User: A methionine on one of the target's helices lies under several side chains of this nanobody's CDR3. The target is a bacterial DeoR/GlpR transcriptional regulator.

Target: MSFAPEVTTIVVGGILRRRTSSLVDMLSPDMLRRLHIDVAFLSCRGFTFANGMMESDLREAQLKRAMAMAAQRTVALIDTSKFGQPYTASSLLPEEVDELITGDELAPDARAQLQELGIETEYV

Starting nanobody: QVQLVESGGGSAQPGGSLRLSCAVSGSTSSIKRMGWFRQAPGKQRELVARILRAYGITNYADSVKGRFTISRDNGWNTVYLQSNSLKPEDSAVYYCNVTTVSLELNSYLKYWGQGTQVTVSS

In silico complex, binder last:
């Protein structure tokens, strides 16, 4: 995880699995209420329009969901290769994703679906 | 728990305007976003506009961009939809929607109003 001097930022990615056991255990509703999280940047293993952001590990999905709900602002980081890739567990359903950053090569059909869902998307 | 009451619907001529309001009662501190959806007969409910609590970020359906504006009061007790340059295809029942966060339930909770009819004559 990394922090900016004037903003509390939490970055949750795939590398947290071995080191997140104590973090997951710490992230009770009471602890999350005591944290002030301005922005959470969340990745996922795959994304589908049926099931949203998906992980192969249930604990990782639940951690990402808890961080998204505790943060004032959530930004999904989903490269184009992850679209259409289902996995075991959802962290956020498609309608629960507020903002998304993805590659500018994303196919027009997927762009249209993101827009229909009201997901504020930046193509980079 | 949150209760929602829409108002401001009615009839308009093409090119006219309506201002929809949604009164929000109950606990508002856990609101993450508010929005407006609409449903025309025989169609699925679709997003029209939404506003996030974080910095007031807004999103609009392509069909209403530049014509509709979502806003809210400072206390998050009322969300508005200013609907300008109305077209017959804007005719629908408009629903206010509020999403709250429950950290204890690890869930987003969605609340819907009863809806208000907007009819734009052809």
């Amino acid at each position: 995880m990394s922090f900016a001097p004037e903003v509390t930022t939490i970055v949750v990615g795939g590398i947290l699995r071995r080191r997140t056991s104590s973090l997951v255990d710490m992230l009770s509703p009471d602890m999350l209420r005591r944290l002030h999280i301005d922005v959470a940047f969340l990745s996922c293993r795959g994304f589908t329009f049926a099931n949203g952001m998906m992980e192969s590990d249930l604990r990782e999905a639940q951690l990402k969901r808890a961080m998204a709900m505790a943060a004032q602002r959530t930004v999904a980081l989903i490269d184009t290769s992850k679209f259409g890739q289902p996995y075991t567990a959802s962290s956020l359903l498609p309608e629960e994703v507020d903002e998304l950053i993805t590659g500018d090569e994303l196919a027009p059909d997927a762009r249209a679906q993101l827009q229909e869902l009201g997901i504020e998307t930046e193509y980079v | 728990q949150v209760q929602l009451v829409e108002s401001g619907g009615g009839s308009a001529q093409p090119g006219g305007s309506l201002r929809l309001s949604c009164a929000v009662s109950g606990s508002t501190s856990s609101i993450k976003r508010m929005g407006w959806f609409r449903q025309a007969p025989g169609k699925q409910r679709e997003l029209v506009a939404r506003i996030l609590r974080a910095y007031g970020i807004t999103n609009y359906a392509d069909s209403v961009k530049g014509r509709f504006t979502i806003s809210r009061d400072n206390g998050w007790n009322t969300v508005y939809l200013q609907s300008n340059s109305l077209k017959p295809e804007d005719s629908a029942v408009y629903y206010c929607n509020v999403t709250t966060v429950s950290l204890e339930l690890n869930s987003y909770l969605k609340y819907w109003g009863q809806g208000t009819q907007v009819t734009v004559s052809s």

How do I read the comparisons?

Advisor: That methionine is Met69; numbering runs sequentially along each chain, not by an antibody scheme. Structures and outcomes alike are computed, with nothing measured in a lab. Each candidate is compared with the parent sequence, the best design so far, and every change is in the nanobody.

User: Ile57 in CDR2 only grazes the target's Arg73 and Glu99. What does Ile57Lys do?

Advisor: Predicted affinity holds about level, so the parent sequence stays. The lysine lies against the target's Glu99 and Glu120 but also near its positive Arg73, so attraction and repulsion may cancel.

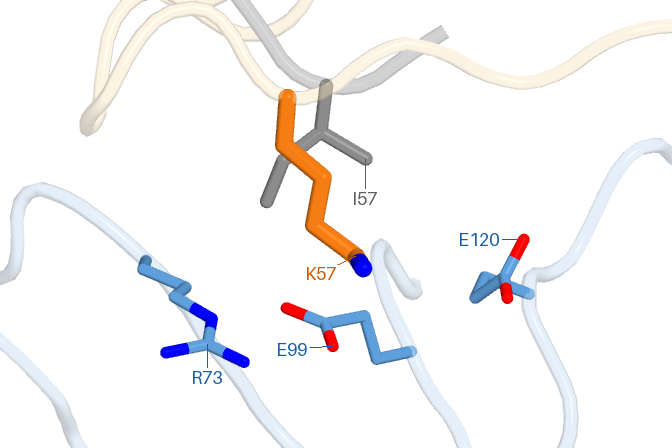
Ile57Lys, with the old side chain gray, the new one orange, and the target's Arg73, Glu99 and Glu120 blue. Only one of the repeated predictions is pictured each time, with dashes for its possible hydrogen bonds; only those that persist from model to model count as bonds in the text.

User: In CDR3, Asn106 rests on the target's Arg65 and Met69, with a backbone hydrogen bond to Arg65. How about Asn106Met?

Advisor: It is far superior by the score and becomes the parent sequence. Methionine keeps the backbone bond and sits against the target's Ala66 and Met69. A nonpolar chain probably suits this greasy helix face better than an amide.

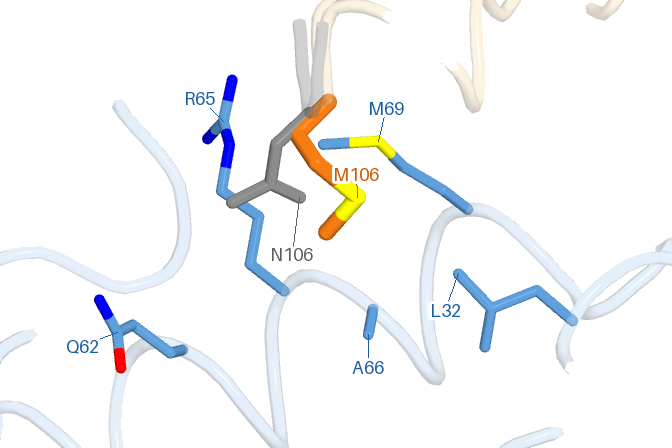
Asn106Met beside the target's Arg65, Ala66 and Met69.

User: Leu52 in CDR2 leans on the target's Asp98 and Glu99. And Leu52Lys?

Advisor: Predicted affinity falls, and the change is dropped. Lysine forms salt bridges with the target's Glu99 and Glu120, but the nanobody's Arg33 loses its hydrogen bond to the target's Glu95 backbone. Exposed ion pairs may not repay that disturbance.

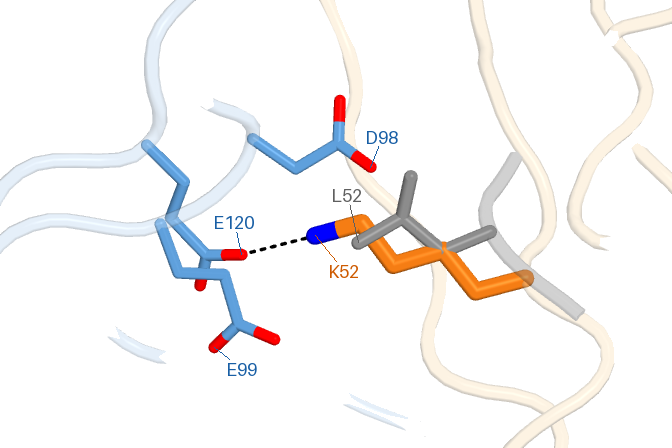
Leu52Lys with the target's Asp98, Glu99 and Glu120.

User: Met106 covers the target's Ala66 and Met69, next to Arg65. What happens with Met106Asp?

Advisor: This candidate is far inferior by the score, so methionine stays. Aspartate forms a salt bridge with the target's Arg65 but gives up the packing on Ala66 and Met69. Nonpolar contact seems to matter more here than pairing charges.

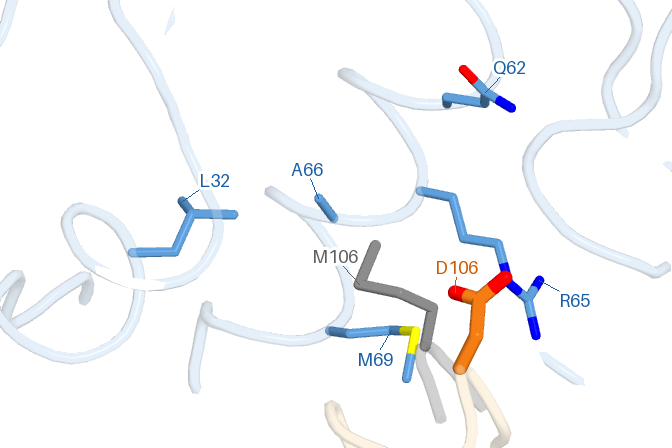
Met106Asp near the target's Arg65, Ala66 and Met69.

User: The nanobody's Arg33 holds the target's Glu95 backbone and Asp98, Ala54 touches the target's Arg73, and Tyr108 spans its Met69, Leu92 and Glu96. What of Arg33Val, Ala54Val and Tyr108Met together?

Advisor: Predicted affinity drops, and none is kept. The nanobody shifts on the target: Val33 has no stable contact, Met108 misses the target's Leu92, and Val54 adds its Gln72. Losing the arginine's salt bridge and the broad ring could both hurt, but the effects cannot be separated.

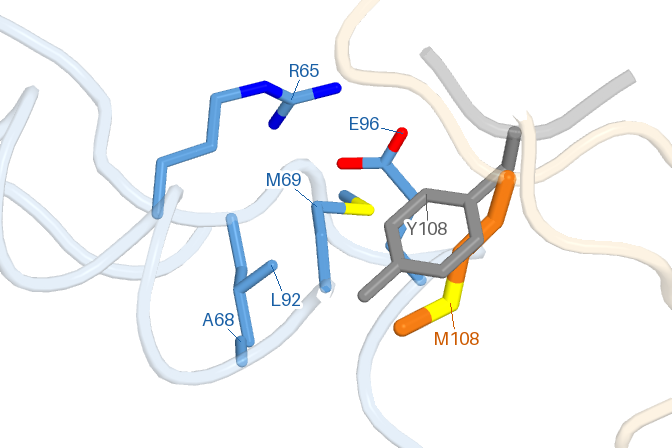
Tyr108Met among the target's Met69, Leu92 and Glu96.

User: Ile57 now rests on the target's Arg73 and Glu99, Asn59 touches its Gly118 and hydrogen-bonds to Glu120, and Ser107 skims its Arg65 and Met69. How do Ile57Arg, Asn59Asp and Ser107Val fare?

Advisor: The trio is inferior by the score and is set aside. Arg57 pairs with the target's Glu99 but crowds its Arg73, while Asp59 trades the hydrogen bond for a like charge beside Glu120. Val107 remains peripheral. Repulsion is a plausible cause, though no change is isolated.

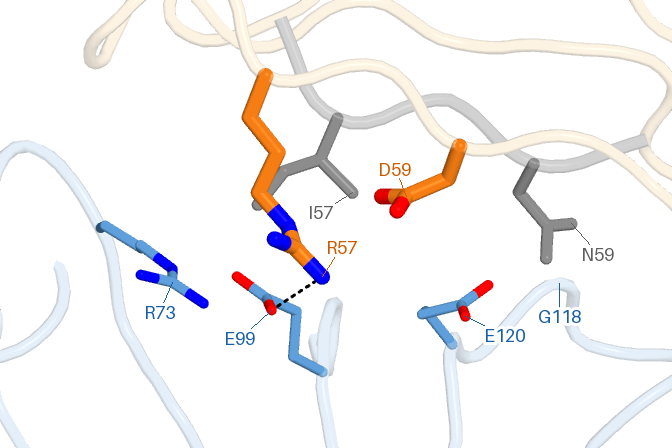
Ile57Arg and Asn59Asp with the target's Arg73, Glu99, Gly118 and Glu120.

User: Thr99 in CDR3 has no lasting contact with the target. Does Thr99Leu matter?

Advisor: Predicted affinity rises, making this the parent sequence. Leucine only brushes the target's Glu95, too little to explain the gain. The effect may be indirect: the nanobody's Lys32 trades backbone bonds for a salt bridge with the target's Asp98, and the nanobody's Arg33 gains a bond to the target's Val97 backbone.

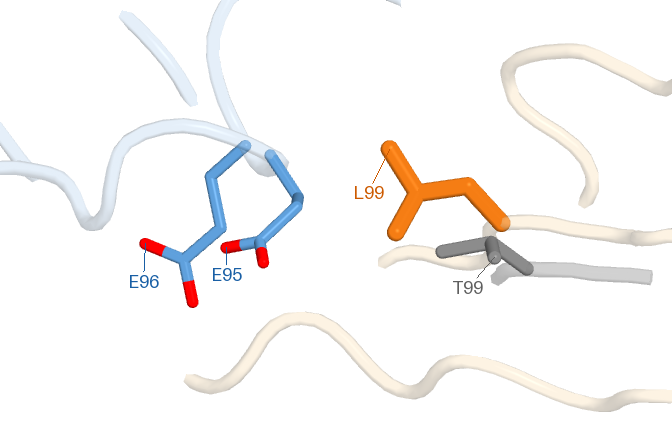
Thr99Leu near the target's Glu95 and Glu96.

User: Ile31 makes no steady contact, Leu103 nestles among the target's Pro29, Leu32, Arg33 and Met69, and Ser107 stays at the margin. What about Ile31Leu, Leu103Phe and Ser107Ala?

Advisor: The score is much the same, and the parent sequence stands. Phe103 adds the target's Ala70 to the leucine's contacts, while Leu31 and Ala107 add nothing.

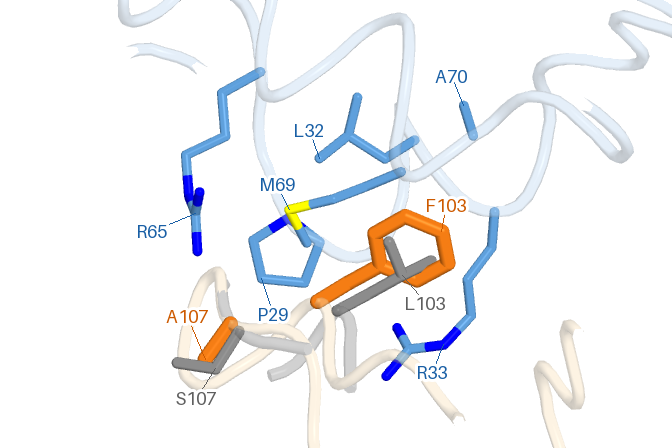
Leu103Phe and Ser107Ala with the target's Pro29, Leu32, Arg33, Arg65, Met69 and Ala70.

User: And Leu103Phe alone, replacing the leucine in that same patch?

Advisor: Again predicted affinity is essentially unchanged, so leucine stays. The ring reaches the target's Ala70, but leucine apparently covers the patch well enough already.

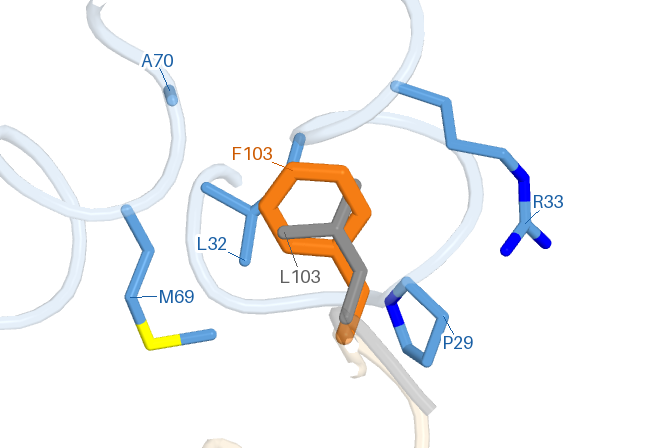
Leu103Phe against the target's Pro29, Leu32, Arg33, Met69 and Ala70.

User: Leu52 now lies on the target's Arg73 and Asp98, Ser102 grazes its Met69, and Tyr108 contacts its Arg65, Met69, Leu92 and Glu96, hydrogen-bonding to the Met69 backbone. What follows from Leu52Glu, Ser102Phe and Tyr108Trp?

Advisor: Predicted affinity falls steeply, and all three are discarded. Glu52 loses the packing and puts a negative charge near the target's Asp98. Trp108 adds the target's Ala68 but lacks the hydrogen bond, and Phe102 hardly engages. Either loss might be responsible.

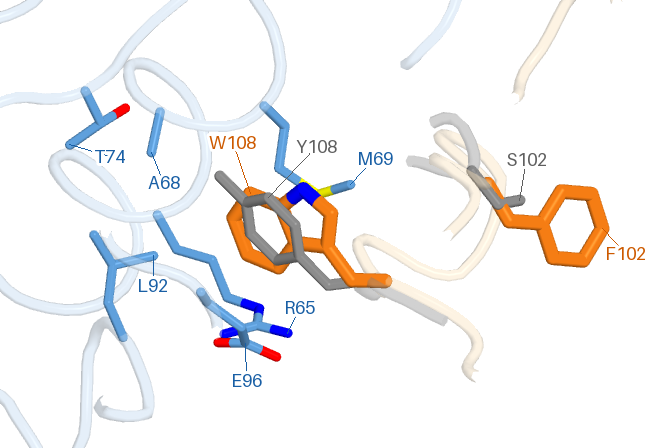
Tyr108Trp and Ser102Phe with the target's Arg65, Ala68, Met69, Leu92 and Glu96.

User: Met34 has no stable target contact, Leu103 occupies its patch, and Met106 touches the target's Leu32 and Met69 and bonds to Arg65 through the backbone. How about Met34Ala, Leu103Phe and Met106Phe?

Advisor: This candidate is superior by the score, and all three enter the parent sequence. Phe106 spreads over the target's Leu27, Leu32, Gln62, Arg65, Ala66 and Met69, and Phe103 again reaches Ala70. Since Leu103Phe alone is neutral, the wider coverage at 106 is the likeliest reason, although Ala34, still out of contact, could act indirectly.

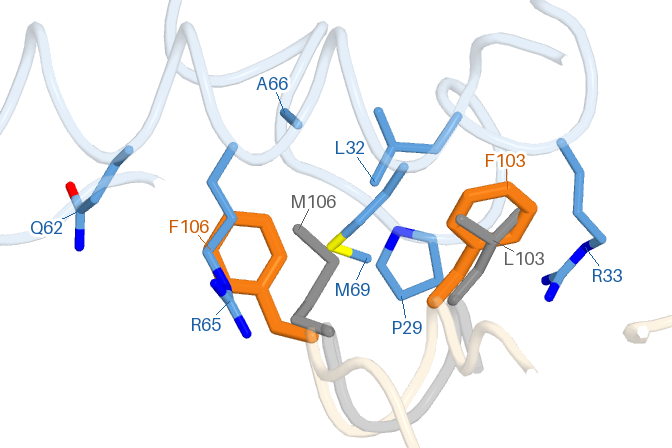
Met106Phe and Leu103Phe with the target's Pro29, Leu32, Arg33, Gln62, Arg65, Ala66 and Met69.

User: With Phe106 reaching from the target's Leu27 to Met69, what does Phe106Val do?

Advisor: It lowers predicted affinity, so phenylalanine remains. Valine touches only the target's Met69, suggesting that this position needs reach as well as nonpolar character.

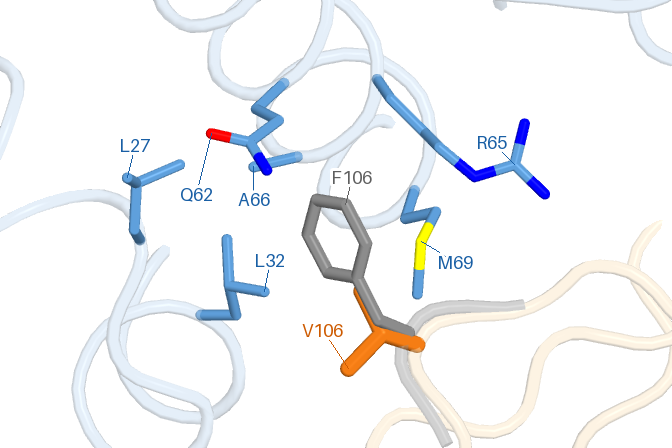
Phe106Val beside the target's Leu27, Leu32, Gln62, Arg65, Ala66 and Met69.

User: Tyr55 skims the target's Val7 and Asp38, Ser102 skims its Met69, and Phe106 spans the helix surface. What about Tyr55Gln, Ser102Asp and Phe106Ile?

Advisor: By the score it is far inferior, and the parent sequence is retained. Ile106, like valine, reaches only the target's Met69. Gln55 loses contact, Asp102 stays marginal, and the nanobody's Glu104 ends up near the target's like-charged Asp30. Lost packing probably contributes, but the blame cannot be divided.

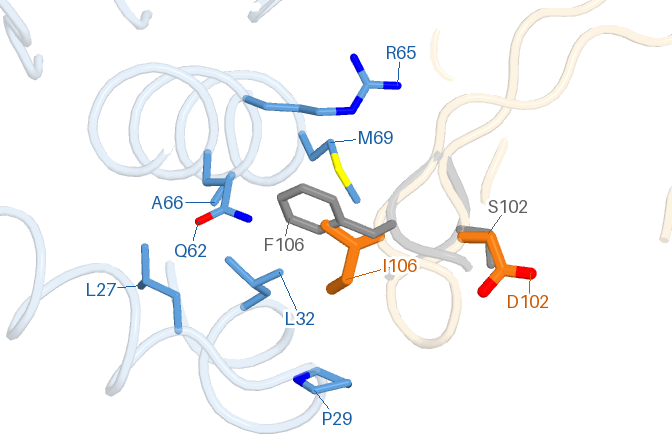
Phe106Ile and Ser102Asp with the target's Leu27, Pro29, Leu32, Arg65, Ala66 and Met69.

User: Leu52 sits on the target's Arg73 and Asp98, Ala54 on its Gln72, and Phe106 on its helices. How do Leu52Ala, Ala54Glu and Phe106Tyr compare?

Advisor: Predicted affinity drops sharply, and none carries forward. Ala52 loses contact, Glu54 scarcely meets the target's Gln72, and the nanobody's Arg50 loses its bond to the target's Asp98 backbone. Tyr106 keeps much of the ring's packing and hydrogen-bonds to the target's Gln62 backbone, though it misses Leu27. The CDR2 losses may matter more, but tyrosine is not tested alone.

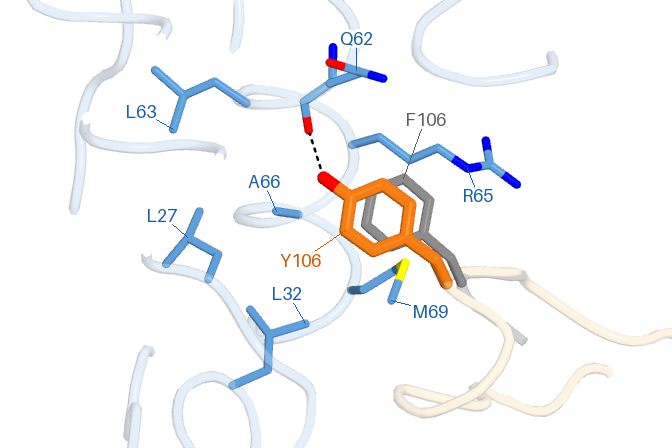
Phe106Tyr with the target's Leu27, Leu32, Gln62, Arg65, Ala66 and Met69.

User: Ser107 makes only glancing contact with the target's Arg65 and Met69. What does Ser107Ala do by itself?

Advisor: The score hardly moves, so serine stays. Alanine is just as peripheral, which suggests the hydroxyl contributes little.

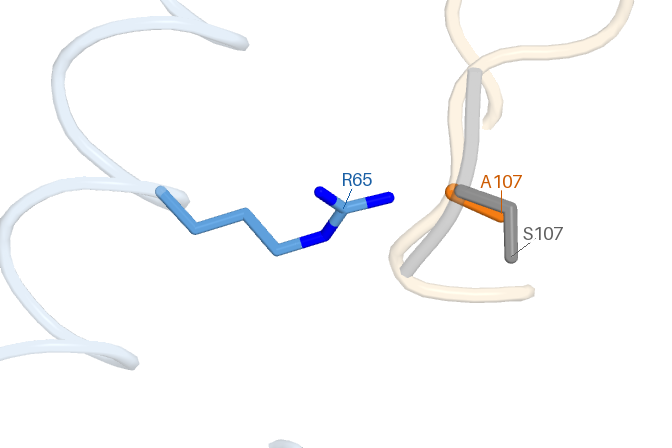
Ser107Ala near the target's Arg65.

User: Tyr55 brushes the target's Val7 and Asp38. And Tyr55His?

Advisor: Predicted affinity is about equal, and the parent sequence is kept. Histidine makes no stable contact, but there was probably little to lose.

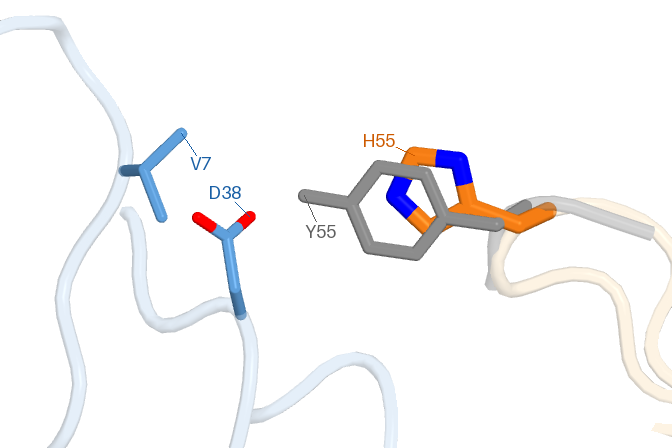
Tyr55His with the target's Val7 and Asp38.

User: Which design is best overall?

Advisor: The one carrying Met34Ala, Thr99Leu, Leu103Phe and Asn106Phe, the last by way of methionine. It is far superior to the start by the score, with a confidently predicted interface.

Final nanobody: QVQLVESGGGSAQPGGSLRLSCAVSGSTSSIKRAGWFRQAPGKQRELVARILRAYGITNYADSVKGRFTISRDNGWNTVYLQSNSLKPEDSAVYYCNVLTVSFELFSYLKYWGQGTQVTVSS

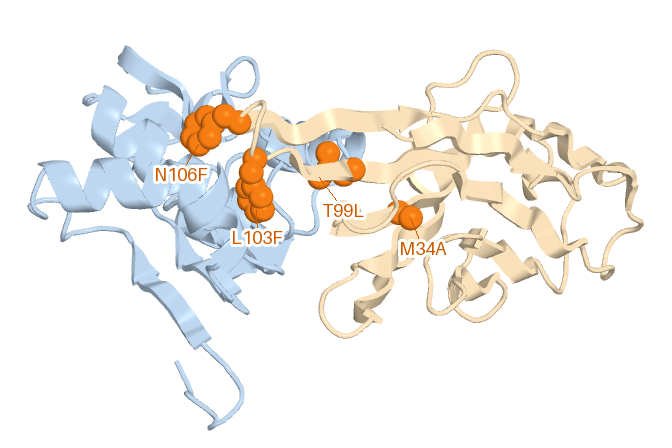
The whole final complex, with the target pale blue, the nanobody pale orange, and side chains that differ from the start as orange spheres.

User: So what does this target want from a binder?

Advisor: The predictions favor nonpolar CDR3 side chains around the target's Met69. Nanobody position 106 does best with a long or aromatic one, methionine or phenylalanine, while 103 accepts leucine or phenylalanine. Val101 and Tyr108 complete the cover, with the tyrosine also bonding to the target's backbone. Leucine is favored over threonine at 99, perhaps indirectly.

Around this core, the nanobody's Lys32, Arg33 and Arg50 hydrogen-bond to the target's backbone, and its Arg33 pairs with the target's Asp98. The nanobody's Glu104 pairs with the target's own Arg33. Leucine is the safest choice at 52, since every candidate replacing it is inferior by the score. Positions 55 and 107 tolerate conservative changes.

The predictions argue against aspartate or a short branched side chain at 106, against trading packing for a salt bridge, and, less firmly, against acidic residues beside the target's Asp98 or Glu120.